Engineer: The target is a thioredoxin family protein from Syntrophorhabdus aromaticivorans: MKKAKKEDKPLILYFFTNYCPYCLAMDQDVLADRDIRTFLKNKAVYLRINADKRNDLTKFYSVRGYPTTSFLEPSGHRIIQIPGYIEKQDFRKVLAYATGKHYKTIGLMDFLKK

The starting design is a 67-residue minibinder: NEDESEEPASEEEIQSLADEVVFFYRAADPEDREVVLRLQYGYAFRKLKSKKSKKRFKEIVFEKLRQ

Co-folded model of the target and the binder:
Amino acid sequence: MKKAKKEDKPLILYFFTNYCPYCLAMDQDVLADRDIRTFLKNKAVYLRINADKRNDLTKFYSVRGYPTTSFLEPSGHRIIQIPGYIEKQDFRKVLAYATGKHYKTIGLMDFLKK
Amino acid sequence: NEDESEEPASEEEIQSLADEVVFFYRAADPEDREVVLRLQYGYAFRKLKSKKSKKRFKEIVFEKLRQ
């Protein structure tokens, strides 16, 4: 978490539970993708959070369903929080939105339309 | 090759997908709900193959959101 501030990288929190078919599917079909893994490693601080063990974090971020992916500025300010499965093509777009700092100039809905 | 029409999804499958879309829409913060709906609806809509299933899915989602 503190690493995101030092490196000026967005913080990406992926909330999952122990029994979560959509989490497993997203892990296998989206988060395991070589390009996405490389992008997360180099351009973001990516953290996997087991909600079954970290109820403090799920309460703090108001996580109400799983999976939930939270995208935060390097400062910790919220960019967007997306509950539910995010398919690969959309995940790439949201990553570009956060890492390219486009949230400073346009909303995600308009960014997705291009 | 595979040119045959897809079999329509069961009513139970369509209801389950609609429930999930509405659930995640309501789980989102109010300011995010429009984009969350776009993402979740689009994903579920693309999983359904027939026009009949897609039409039924749309009807159910809109009905649930009115409530």

How does it sit?

Analyst: On the binder's first helix, Phe23, Phe24 and Ala27 cover the target's Arg64 to Tyr66 loop, Pro83 and Gly84. Binder Asp29, Glu31 and Asp32 pair with target Arg78. The second helix follows the target's strand around Ile82 and reaches its helix at Met109. All structures and outcomes here are computed predictions about the interface, not measurements.

Engineer: Is the Ala27→Gln/Glu31→Asp design a tighter or a looser binder than the start?

Analyst: Looser, by prediction. Gln27 adds a hydrogen bond to target Arg64, but the shorter Asp31 loses target Arg78. Binder Asp32 also loses its bonds to target Arg78 and Gln81. Either swap could be responsible, and the start remains the working design.

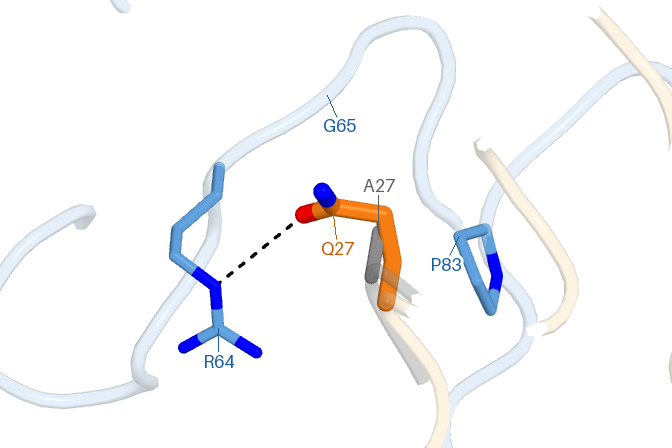
Ala27→Gln beside target Arg64, Gly65 and Pro83, with the old side chain gray, the new one orange and target residues blue. Throughout, dashed lines are the polar contacts of just the one model drawn; the text counts only contacts that most of the models share.

Engineer: Tell me whether Leu17→Met affects binding.

Analyst: It doesn't appear to in the model. Neither side chain makes lasting contact with the target from this first-helix position, so leucine stays.

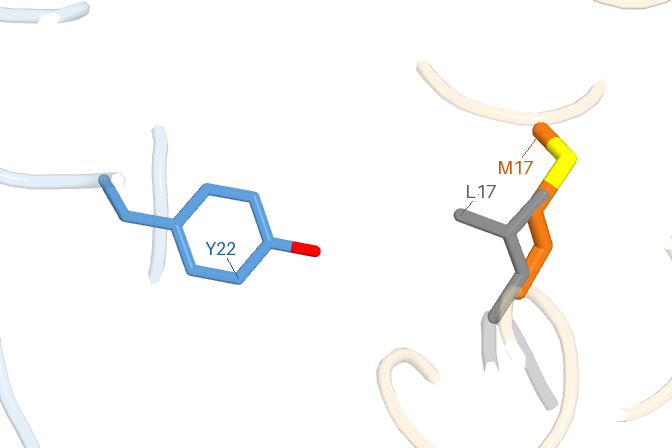
Leu17→Met, shown with target Tyr22.

Engineer: What happens to binding with Glu34→Leu?

Analyst: It is predicted to stay put. Glu34, on the second helix, rests against target Met109, while leucine only grazes it, apparently burying too little to help. The swap is dropped.

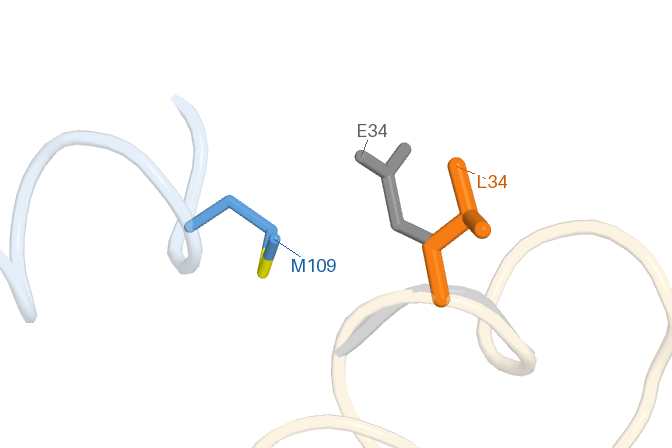
Glu34→Leu beside target Met109.

Engineer: Does Val35→Ile/Gln40→Leu make a better or a worse binder?

Analyst: A worse one, as modelled. On the second helix, Ile35 keeps valine's contacts and adds target Leu112. Leu40, however, cannot make glutamine's hydrogen bonds to the target backbone at Pro83 and Tyr85. That is a plausible cause, though the pair doesn't isolate it.

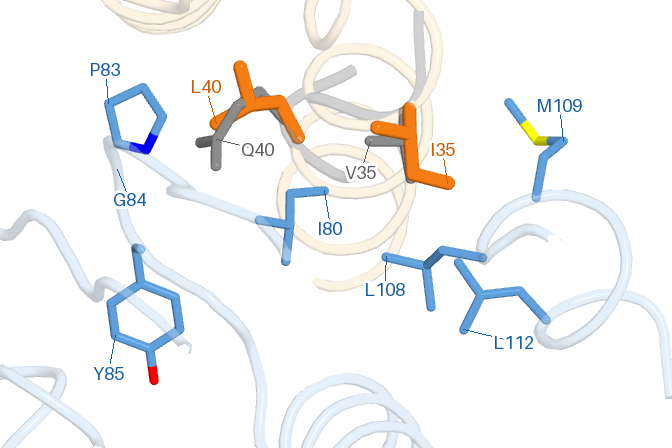
Val35→Ile/Gln40→Leu with target Ile80, Pro83, Tyr85 and Leu112.

Engineer: Does Leu17→Met/Ala27→Leu retain, exceed or fall short of the working design's binding?

Analyst: It is predicted to fall short. Met17 still has no stable partner, and Leu27 touches target Arg64 and Pro83 as alanine does. But the binder's neighbouring acidic residues lose contacts with target Arg78 and Gln81. Since Met17 alone is neutral, bulk at position 27 probably unsettles them.

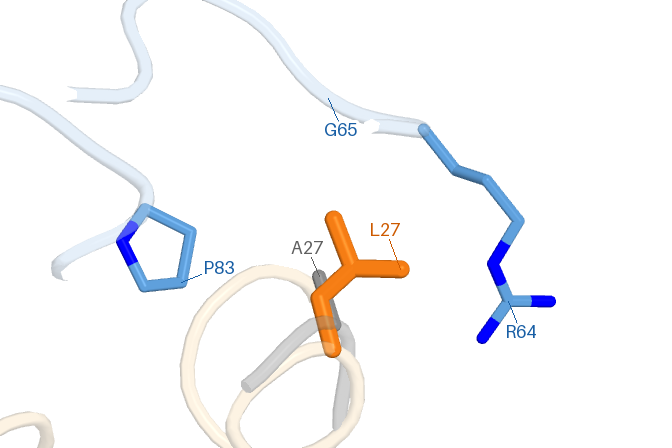
Ala27→Leu beside target Arg64, Gly65 and Pro83.

Engineer: Does Glu6→Ala/Arg38→Tyr compromise binding?

Analyst: No, it's a predicted improvement, and both swaps enter the working design. On the second helix, Tyr38 keeps arginine's contacts with target Met109 and Leu112 and adds Lys113. A ring may suit that greasy patch better than a positive charge near a lysine. Binder position 6, in a loop, has no regular contact either way, so tyrosine is the likelier contributor, though it isn't tested alone.

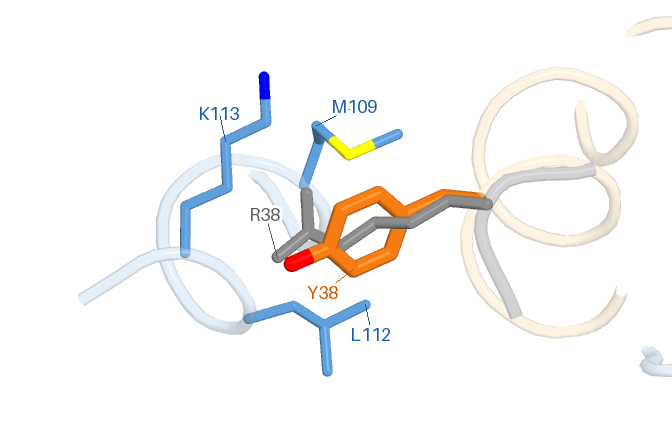
Arg38→Tyr with target Met109, Leu112 and Lys113.

Engineer: Relative to that design, is Tyr38→Phe tighter or looser?

Analyst: Neither; computed affinity is about the same. Phenylalanine meets the same target residues, suggesting that the hydroxyl adds little. Tyrosine stays.

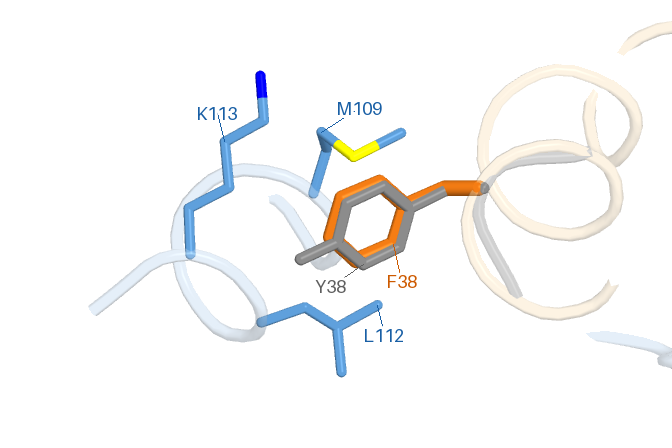
Tyr38→Phe with target Met109, Leu112 and Lys113.

Engineer: Tell me whether Val35→Ala/Gln40→Leu affects binding.

Analyst: It seems to: predicted binding weakens. The small Ala35 keeps target Leu108 but no longer reaches Ile80 or Met109, and Leu40 again forfeits the backbone hydrogen bonds. Binder Arg46 also loses its salt bridge to target Asp90. Both swaps may contribute.

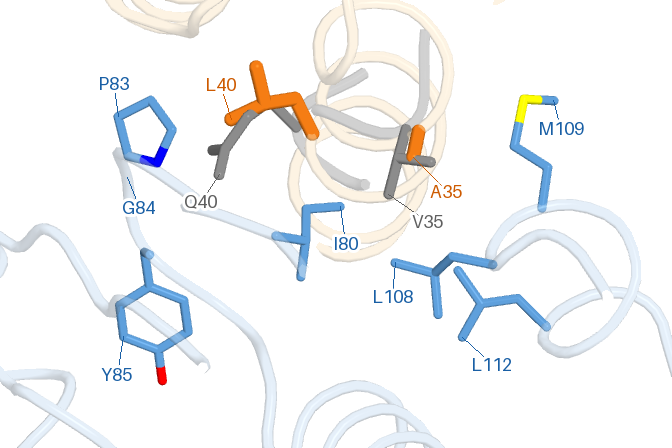
Val35→Ala/Gln40→Leu with target Ile80, Pro83, Tyr85, Leu108 and Met109.

Engineer: What happens with Phe24→Leu/Arg46→Tyr?

Analyst: Modelled binding drops sharply. Leu24 keeps target Pro83 and Gly84 but loses Gly65 and Tyr66. On the second helix, Tyr46 gives up arginine's salt bridges to target Glu87 and Asp90 and finds no replacement. Binder Glu20 also loses its hydrogen bond to target Tyr22. This design can't separate the two swaps.

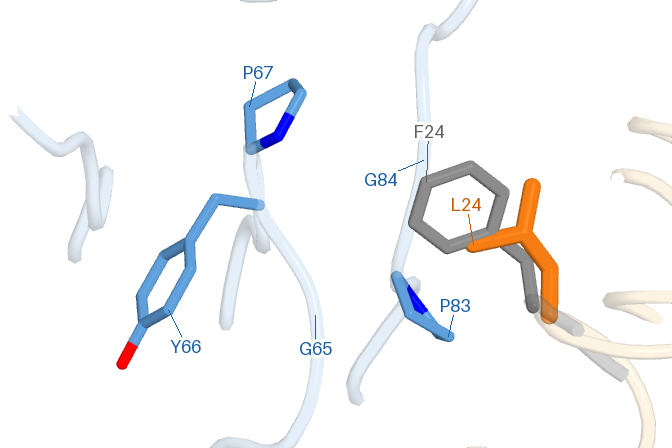
Phe24→Leu with target Gly65, Tyr66, Pro83 and Gly84.

Engineer: Does Tyr38→Lys/Arg46→Tyr make it better or worse?

Analyst: Worse, by prediction. Lys38 touches target Met109 and Leu112 but loses Lys113, whose charge it shares, and binder Asp32 loses its bonds to target Arg78 and Gln81. Tyr46 again removes the salt bridges, which suggests, without proving, that the target's acidic patch favors arginine.

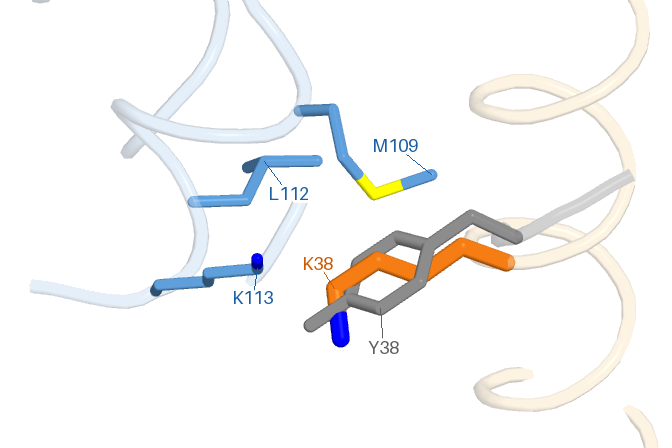
Tyr38→Lys with target Met109, Leu112 and Lys113.

Engineer: Does Gln40→Ile retain, exceed or fall short of the working design?

Analyst: Its predicted binding falls far short. Glutamine's amide bonds to the target backbone at Pro83 and Tyr85, whereas isoleucine only brushes those residues, probably leaving their polar groups unsatisfied. The loss spreads: binder Asp32 loses its bond to target Gln81, and binder Val35 leaves target Ile80.

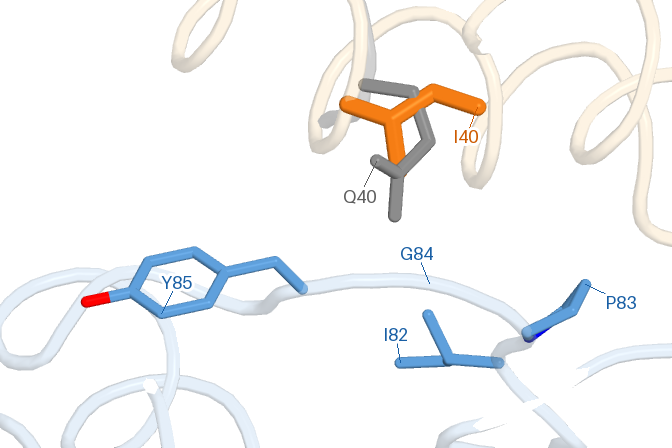
Gln40→Ile beside target Ile82, Pro83, Gly84 and Tyr85.

Engineer: Does Asp29→Phe compromise binding?

Analyst: No, computed binding improves, and Phe29 joins the working design. Before the swap, this loop aspartate forms salt bridges with target Arg64 and Arg78. Phenylalanine instead lies against target Ser62, Arg78 and Gln81. Exposed salt bridges often gain little because water competes for the charges, so covering this surface with a ring may be worth more.

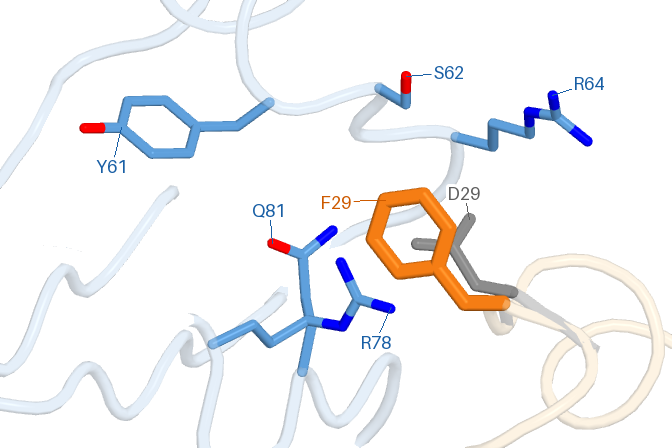
Asp29→Phe with target Ser62, Arg64, Arg78 and Gln81.

Engineer: Is Asp32→Val tighter or looser?

Analyst: Looser, in the prediction. Early in the second helix, valine still touches target Ile80 but loses the salt bridge to Arg78 and the hydrogen bond to the Gln81 backbone. Binder Val35, Val36 and Gln40 lose contacts along the same target strand, so this aspartate may help hold the helix in register.

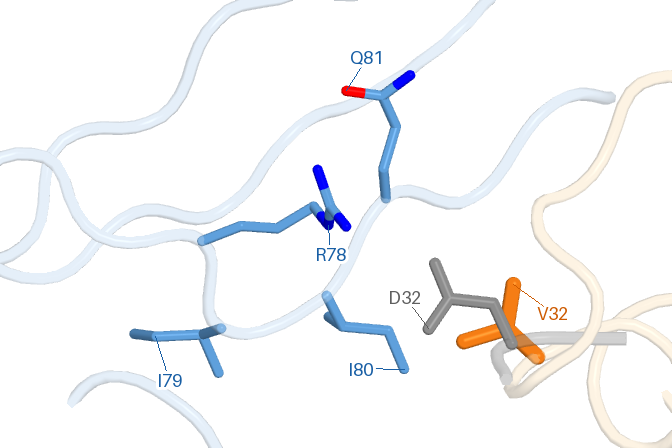
Asp32→Val beside target Arg78, Ile79, Ile80 and Gln81.

Engineer: Tell me whether Ser16→Arg/Tyr43→Phe affects binding.

Analyst: It doesn't appear to, as computed. Position 16, on the first helix, has no lasting partner either way. On the second, Phe43 keeps target Tyr85 and Glu87 and adds Tyr22, so the ring seems sufficient. Neither swap is kept.

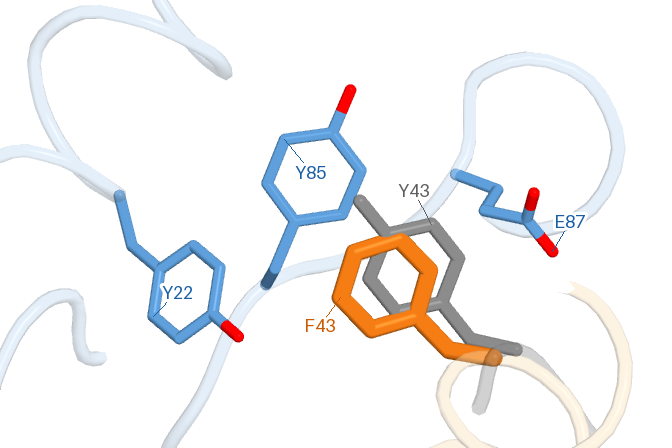
Tyr43→Phe with target Tyr22, Tyr85 and Glu87.

Engineer: What happens to binding with Ser5→Asn?

Analyst: It is expected to stay put. This exchanges one small polar residue for another in a loop away from the target, and serine stays.

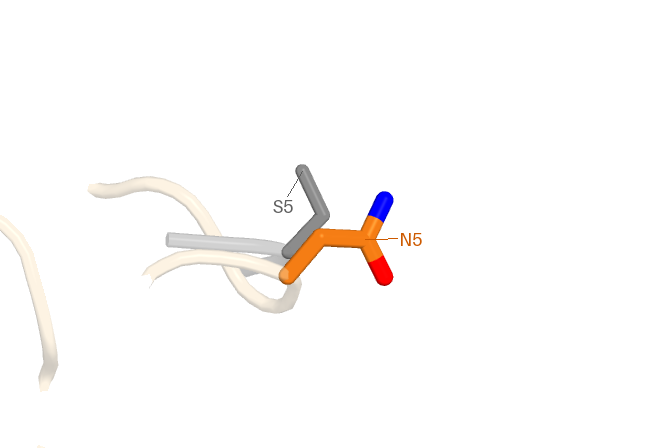
Ser5→Asn, with no target residue near enough to draw.

Engineer: Does Leu17→Phe/Leu39→Arg give a better or a worse binder?

Analyst: A far worse one, by prediction. Beforehand, Leu17 skims target Tyr22, and Leu39, on the second helix, sits against target Ile82 and Asp90. Afterwards the binder can't be placed reliably, so the new contacts are unknown. Burying a charge beside target Ile82 could be costly, but Phe17 may contribute too.

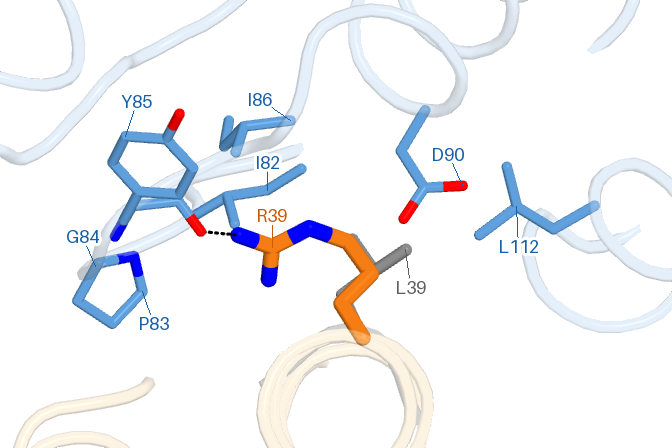
Leu39→Arg with target Ile82, Asp90 and Leu112.

Engineer: Does Val35→Tyr retain, exceed or fall short of the working design?

Analyst: It falls far short in modelled binding. Tyrosine meets target Ile80, Leu108 and Met109 just as valine does, while binder Asp32 loses its salt bridge to target Arg78. The contacts hardly explain so large a drop; the ring may be too bulky for the space.

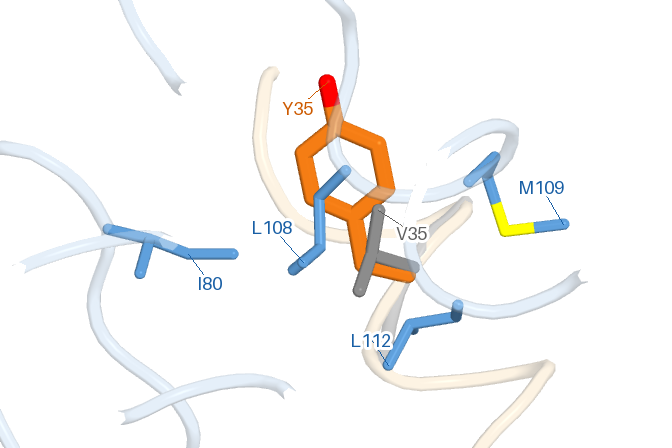
Val35→Tyr among target Ile80, Leu108, Met109 and Leu112.

Engineer: Does Phe24→Ala compromise binding?

Analyst: No, it is predicted to roughly match the working design, which keeps phenylalanine. Alanine loses target Gly65, Tyr66 and Gly84 and scarcely reaches Pro83. New contacts may compensate, including a backbone hydrogen bond between binder Arg26 and target Arg64. So the drop with Phe24→Leu/Arg46→Tyr can't simply be blamed on losing the ring.

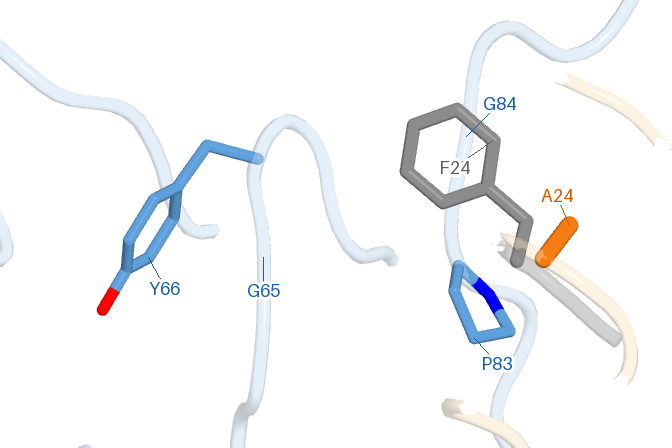
Phe24→Ala with target Gly65, Tyr66, Pro83 and Gly84.

Engineer: Which design comes out best overall?

Analyst: The one carrying Glu6→Ala/Asp29→Phe/Arg38→Tyr, which has a confidently modelled interface and is predicted to bind far better than the start: NEDESAEPASEEEIQSLADEVVFFYRAAFPEDREVVLYLQYGYAFRKLKSKKSKKRFKEIVFEKLRQ

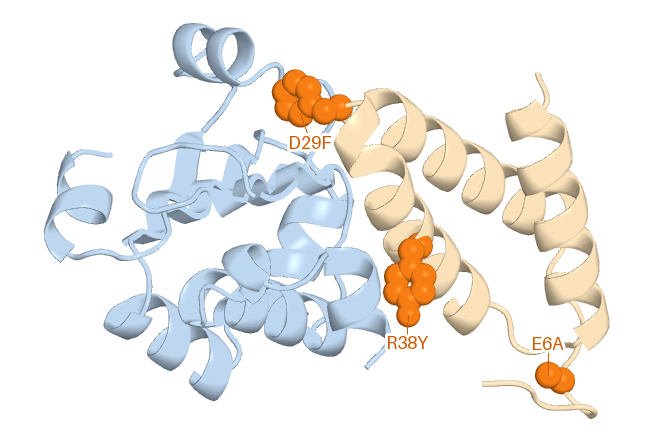
The final complex, with the target pale blue, the binder pale orange and the Glu6→Ala/Asp29→Phe/Arg38→Tyr side chains as orange spheres.

Engineer: What does this target want from a binder?

Analyst: The predictions favor polar anchors along the target's strand: binder Gln40 bonding to the backbone of target Pro83 and Tyr85, and binder Asp32 engaging target Arg78 and Gln81. Between them, they favor a compact valine at binder position 35 and probably leucine at 39. Aromatic rings suit binder position 29, against target Arg78 and Gln81, and apparently 38, against target Met109 to Lys113. Paired swaps also suggest keeping binder Ala27 small, and binder Arg46 positive opposite target Glu87 and Asp90.

They argue against hydrophobic replacements for either polar anchor, a large ring at 35 and, less certainly, a charge at 39. Trading a salt bridge for packing depends on the position: it helps at binder Asp29 but hurts at Asp32, which also bonds to the target's backbone.